The target is hydrogenase maturation factor HypA from Thermoanaerobacterales.

Target sequence: MHELSIAANILDIVLNEISSGNYKRITGLDIIIGDLSGVVGDNVKYYFEMLSRDTPAWDATMTFEYKKSKFRCNSCEKIYERDSFSILCPYCNSGGTVVESYTSLYIESIEVE

Starting minibinder: DLEVRFRMESPNVVRAELEDGTSVVFYLLPNGSIRARGPFRLTPRWRRLFRRLFREAARMLRQ

Predicted structure:
């Protein structure tokens, strides 16, 4: 499961920070998700909460920001970003071609105490 | 092994600069927490790097 594997990798990164230093817990994580990654942040959060149980990362605040890819409409040639549910041009409802693609996920910030 | 240069930008800010131009910045927050701002990639190489960067920066900030 894609989001389970992502959550496990995030947990591994943050737990290695605690074991390496004098940190007591992870309090926050800010995560950037490319909107074409196919990753659903709520699923990552769900698996992270499950995997982090009884670890210093339990109950960490997770935030997600989607980085929006850009499309060019095949009909009117306007540049647009994808709506939540549609890849169609919001101006003329025609299909578009991606011109800036964001397909990955990364951690933008980690907060520890 | 990338070379890392640490720089105290202020009593509460440490910057770690990598040879490839990537910067990671560590902030000591008023409540005593440390915020690390990346990018932090999800690869094994970056995991090892994160550990070293966090440890050194935290040591510098909490002295």
């Amino acid at each position: 499961m894609h989001e389970l594997s992502i959550a496990a990798n995030i947990l591994d990164i943050v737990l290695n920070e605690i074991s390496s230093g004098n940190y007591k817990r992870i309090t926050g994580l800010d995560i950037i998700i490319g909107d074409l990654s196919g990753v659903v942040g709520d699923n990552v959060k769900y698996y992270f909460e499950m995997l982090s149980r009884d670890t210093p990362a339990w109950d960490a605040t997770m935030t997600f920001e989607y980085k929006k890819s850009k499309f060019r409409c095949n009909s009117c040639e306007k540049i647009y970003e994808r709506d939540s549910f549609s890849i169609l041009c919001p101006y003329c409802n025609s299909g578009g071609t991606v011109v800036e693609s964001y397909t990955s996920l990364y951690i933008e910030s980690i907060e520890v105490e | 092994d990338l070379e890392v240069r640490f720089r105290m930008e202020s009593p509460n800010v440490v910057r770690a600069e990598l040879e490839d131009g990537t910067s990671v910045v560590f902030y000591l927050l008023p409540n005593g927490s440390i915020r690390a701002r990346g990018p932090f990639r999800l690869t094994p190489r970056w995991r090892r790097l994160f550990r070293r960067l966090f440890r050194e920066a935290a040591r510098m900030l909490r002295q």

All structures and binding changes here came from computer predictions, not from lab measurements.

## Candidate 1: R51M

The binder's helix residue R51 lay against target S20 and hydrogen-bonded to E17 through its backbone. Swapped for methionine, it ranked lower than the starting design, which remained the current lead. No reliable binding pose emerged, though a polar side chain may suit this polar patch better.

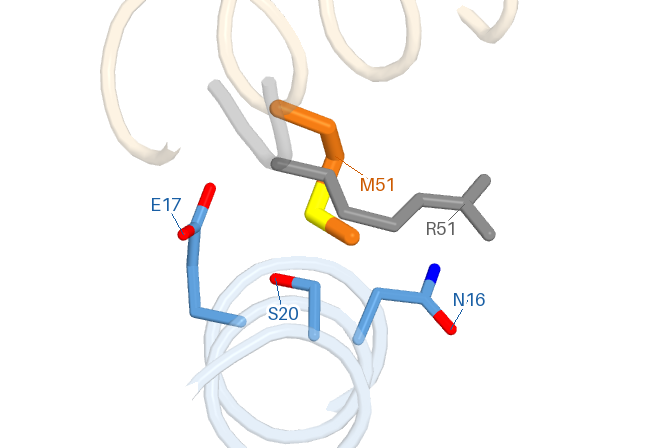
R51M near target N16, E17 and S20, with the old side chain in gray, the new one in orange and target residues in blue. Dashes in these pictures mark polar contacts in a single prediction; some don't hold up in repeat predictions, and the text doesn't count them.

## Candidate 2: R47K

On the same binder helix, R47 formed a salt bridge with target D12 and touched I13. The predicted effect of R47K was positive, making it the current lead. Lysine kept both contacts and also rested against D12, while binder R51 lost touch with target S20. Such small differences did not clearly explain the gain.

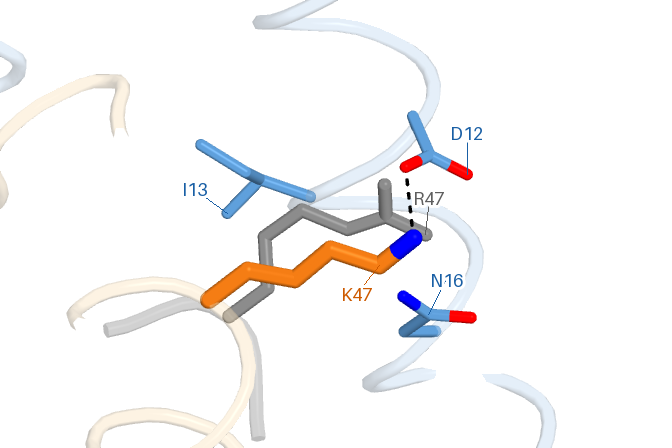
R47K beside target D12, I13 and N16.

## Candidate 3: F50K

The binder's helix residue F50 sat against target I13, E17 and I110. With F50K the modelled interaction got much stronger, and this became the current lead. Lysine kept all three neighbors, adding a salt bridge with E17 and a hydrogen bond to the I13 backbone. Its carbon stem and charged tip probably suited this part greasy, part acidic spot, although contacts also changed elsewhere.

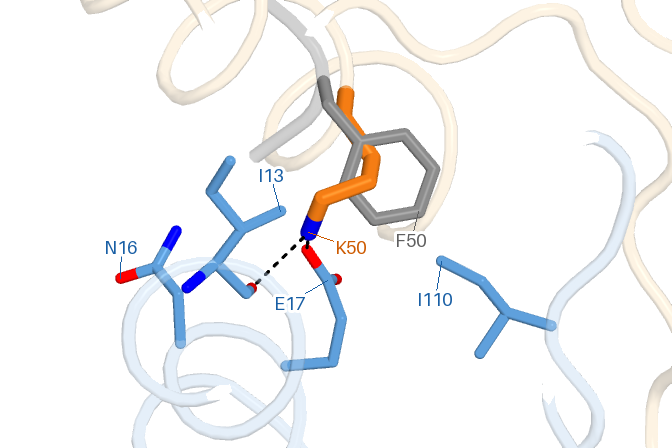
F50K among target I13, N16, E17 and I110.

## Candidate 4: P39R

P39, in the loop after the binder's fourth strand, leaned on target Y106. P39R ranked far worse and was dropped. The binder took a different pose, with the arginine touching target S109 and forming salt bridges with D30 and E111. Those acids may have favored the new placement, but the added salt bridges did not make it better.

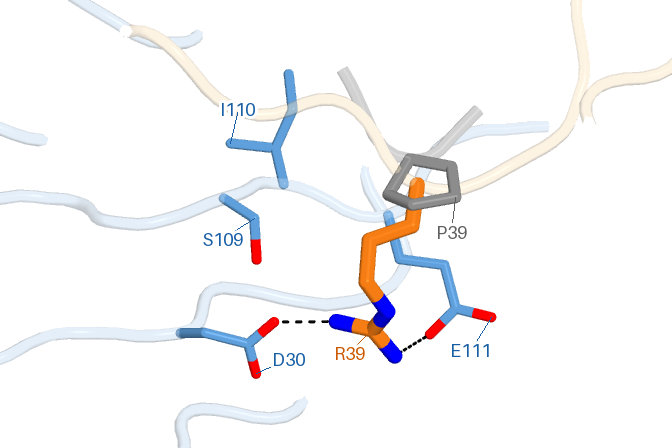
P39R with target D30, S109, I110 and E111, the old binder laid onto the new pose.

## Candidate 5: M8R

M8, on the binder's first strand, had no lasting contact with the target. M8R ranked about level with the current lead and was not kept. Arginine found no steady partner either, which likely explained the indifference.

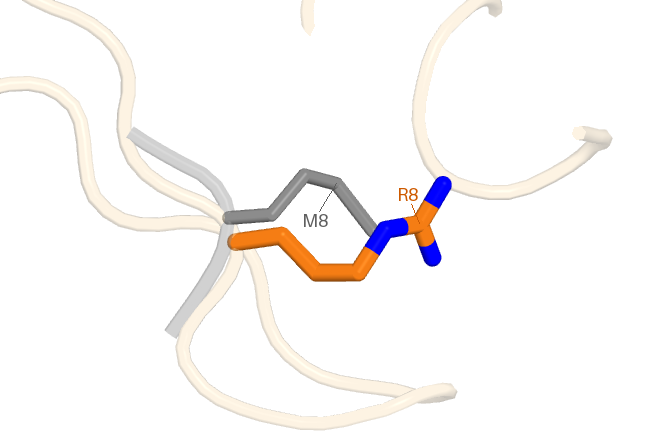
M8R, with no target residue near enough to draw.

## Candidate 6: A36I

A36, on the binder's fourth strand, paired backbone to backbone with target I110. A36I was expected to hurt and was discarded. Isoleucine kept that bond and touched target Y23 and I110, but the pose shifted. Binder G38 and F40 lost their backbone bonds to target E108 and I107, and binder P39 left Y106. The extra bulk probably pried apart that end of the pairing.

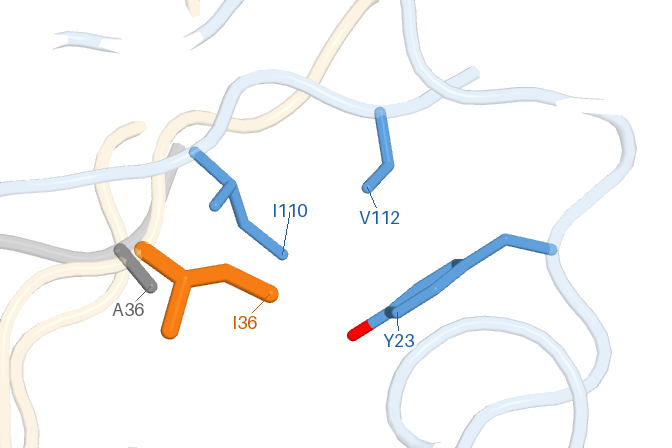
A36I beside target Y23, I110 and V112.

## Candidate 7: P39F

This swap replaced the binder's loop proline, next to target Y106, with phenylalanine. The predicted effect was strongly negative, so the current lead stayed. With no trustworthy pose, the cause was unclear, but offering Y106 an aromatic neighbor was evidently not enough.

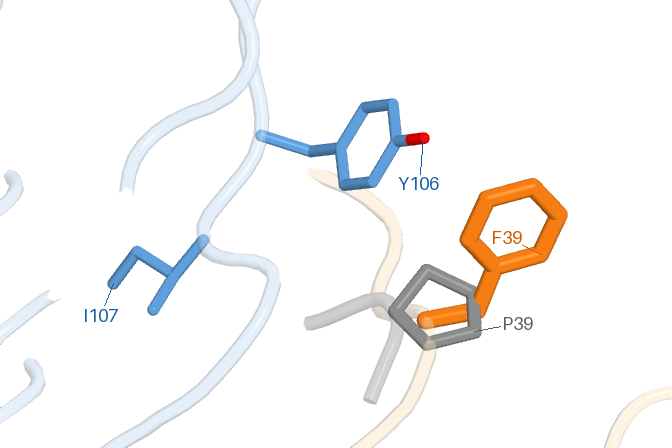
P39F near target Y106 and I107, the variant laid onto the earlier design's pose.

## Candidate 8: A36H + L42Y

Binder A36 paired with the backbone of target I110. Loop residue L42 nestled among target I10, I13, L105 and I107, with a backbone hydrogen bond to N9. The double swap ranked far lower and was rejected. It gave no dependable pose. Both replacements were larger and more polar, so either could have fitted poorly against these hydrophobic residues.

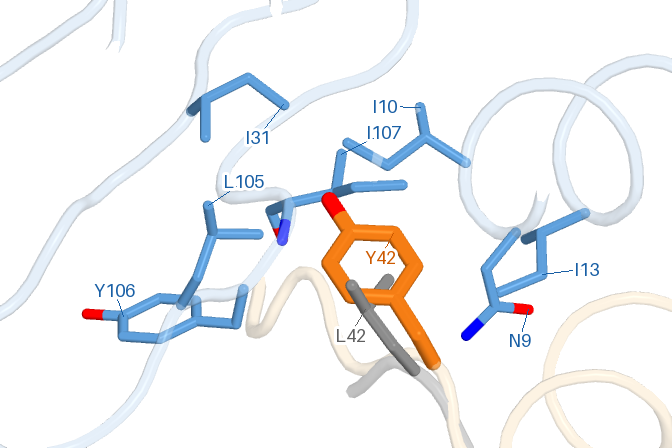
L42Y with target N9, I10, I13, I31, L105, Y106 and I107, the variant laid onto the earlier design's pose.

## Candidate 9: I34V + F40H

The binder's strand residue I34 touched target Y23 and paired with the V112 backbone. Loop residue F40 paired with the backbone of target I107 and covered I107 and I110. Together the swaps made the modelled interaction much weaker, and neither was kept. The pose was too uncertain to read. Both reduced hydrophobic surface, a plausible cause, but their effects could not be separated.

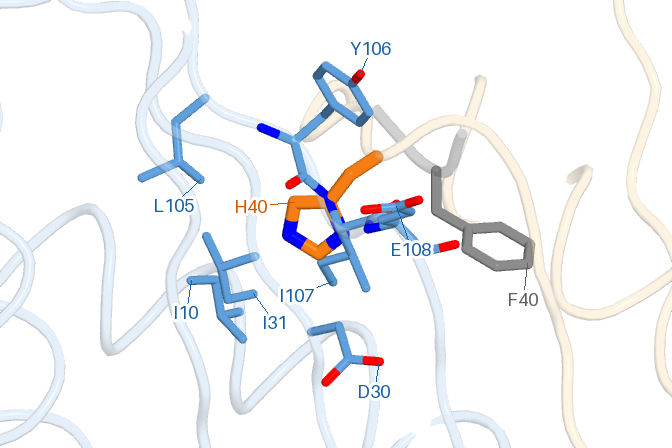
F40H with target I10, D30, I31, L105, Y106, I107 and E108, the variant laid onto the earlier design's pose.

## Candidate 10: P39R + K50L

Binder P39 rested on target Y106, while binder K50 touched I13, E17 and I110, with a salt bridge to E17 and a hydrogen bond to the I13 backbone. The pair ranked higher and became the current lead.

This time R39 stayed against Y106 and hydrogen-bonded to it, despite the like charge of target K67 nearby. L50 touched only E17. Binder A36 gained a hydrogen bond to target S109, and binder K47 gained one to N16. Since P39R alone had ranked far worse and K50L was not tried alone, neither could take the credit. Their effects seemed to depend on each other, and the E17 salt bridge was dispensable in this combination.

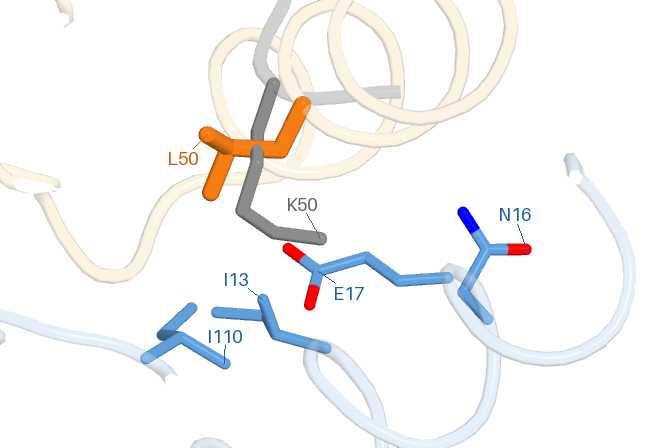
K50L among target I13, N16, E17 and I110.

## Candidate 11: F40Y + R51K

Binder F40 lay over target I107 and I110. Binder R51 touched N16 and S20, hydrogen-bonding to S19 and the N16 backbone. These conservative swaps were expected to hurt badly and were dropped. Tyrosine kept the contacts of F40. Lysine still touched N16 and S20 but traded both hydrogen bonds for a backbone bond to S20, and binder A36 lost its bond to target S109. The lost bonds, or a hydroxyl beside greasy residues, could have been responsible.

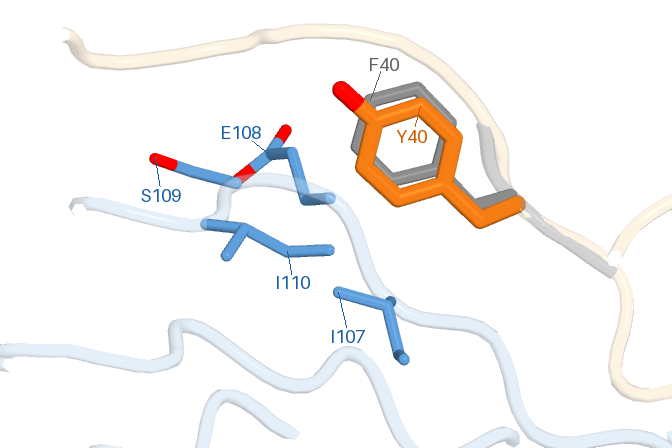
F40Y beside target I107, E108, S109 and I110.

## Candidate 12: L42N + R55Y

Binder L42 sat among target I10, I13, L105 and I107, and helix residue R55 touched target S20. This candidate ranked much worse, leaving the current lead in place. Asparagine hydrogen-bonded to target N9 but kept only I13 of the four hydrophobic neighbors, and tyrosine made no steady contact. Losing that hydrophobic cover was a likely cost, though R55Y may have contributed.

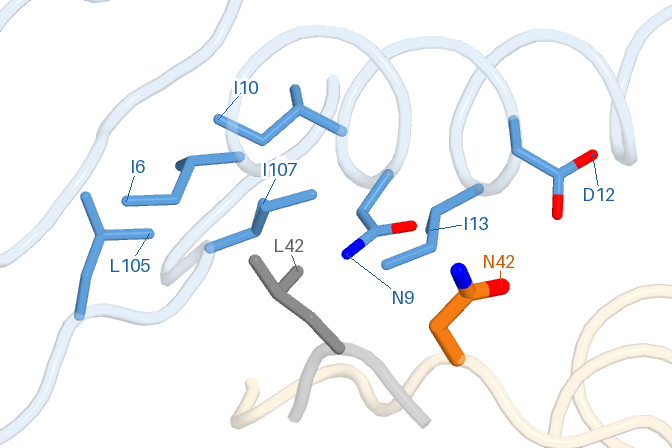
L42N with target I6, N9, I10, D12, I13, L105 and I107.

## Candidate 13: P44A

P44, in the binder's helix, made no regular contact with the target. The predicted effect of P44A was neutral, and it was not adopted. Alanine also stayed clear, and a new hydrogen bond from binder R62 to the backbone of target N22 brought no evident benefit.

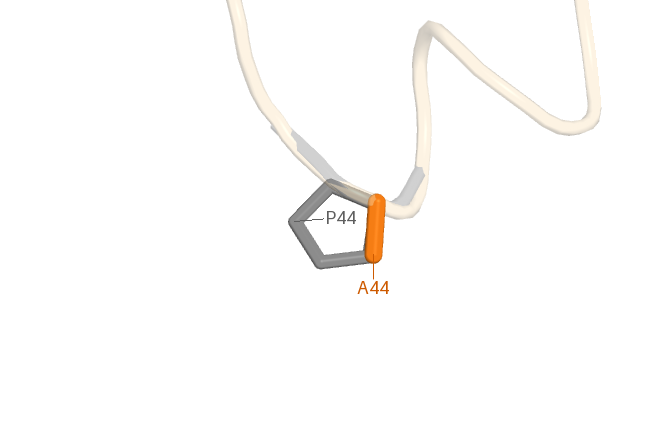
P44A, with no target residue close enough to show.

## Candidate 14: V4I

V4, on the binder's first strand, had no steady target partner. V4I left the modelled interaction essentially unchanged, so valine stayed. Isoleucine gained no partner, and its extra carbon presumably lay outside the interface.

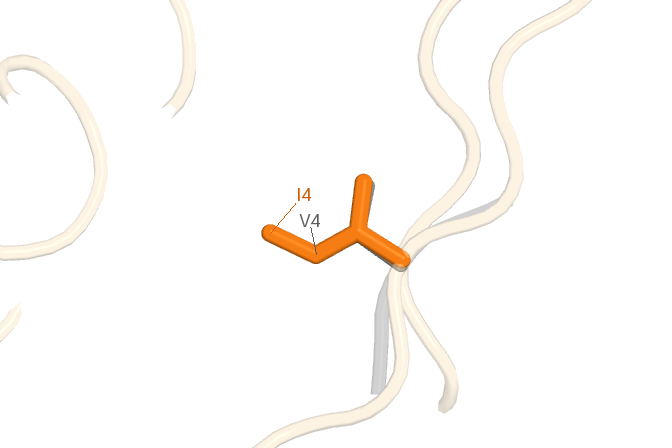
V4I, with no target residue within drawing range.

## Candidate 15: R39E

Binder R39 touched and hydrogen-bonded to target Y106, close to the positive K67. R39E ranked about the same and was not carried forward. Glutamate kept the Y106 contact, losing both the hydrogen bond and the like-charge clash. Either those losses cancelled or charge mattered little here.

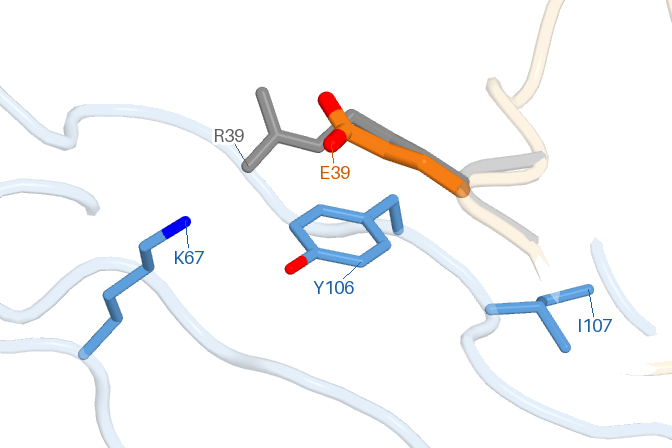
R39E near target K67, Y106 and I107.

## Candidate 16: F40T + L42W

Binder F40 and L42 together covered target I10, I13, L105, I107 and I110. Shrinking one and enlarging the other had a strongly negative predicted effect, and the candidate was rejected. No convincing pose was found. Threonine may have covered too little, or tryptophan may have been too bulky.

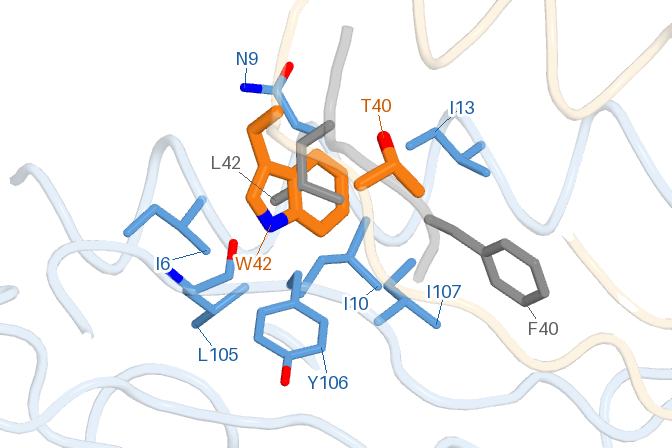
F40T + L42W with target I6, N9, I10, I13, L105, Y106 and I107, the variant laid onto the earlier design's pose.

## What the predictions favored

Candidate 10 was the best overall, carrying P39R + R47K + F50L relative to the start. It ranked far higher than the starting design, with a confidently predicted interface.

Final sequence: DLEVRFRMESPNVVRAELEDGTSVVFYLLPNGSIRARGRFRLTPRWKRLLRRLFREAARMLRQ

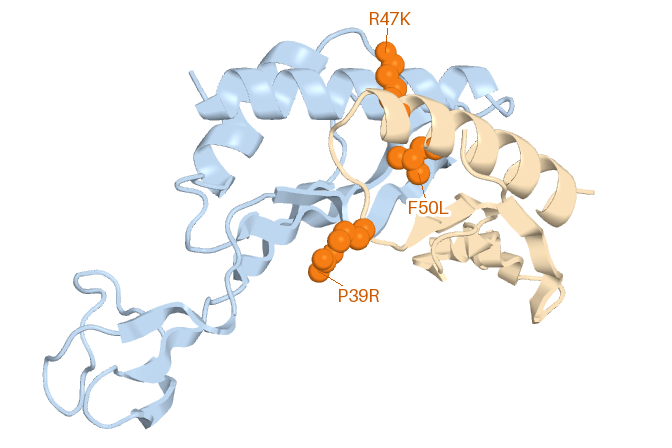
The final complex, with the target in pale blue, the binder in pale orange and side chains that differ from the start as orange spheres.

The predictions favored a binder strand and loop pairing with the target's backbone, through binder I34, A36, G38 and F40 opposite target V112, I110, E108 and I107. Alanine did better than bulkier isoleucine at 36. Binder R35 and R37 supplied positive partners for target E111 and E108, though neither was varied.

The target's hydrophobic patch of I10, I13, L105, I107 and I110 appeared to want the binder's F40 and L42. Every candidate that changed either ranked far lower, although each carried two swaps.

Along the target's helix, the predictions favored binder lysine at 47 facing D12 and arginine at 51 by N16, S19 and S20. Binder position 50, facing E17, did well as lysine with P39, or as leucine with R39 or E39, so those two positions were best judged together. Binder F54, also never varied, covered target Y23, I110 and V112.

Swaps at binder positions 4, 8 and 44 offered no predicted gain. The things to avoid were crowding the paired strand, adding polarity or bulk over the hydrophobic patch, and trusting new salt bridges that came at the cost of the original pose.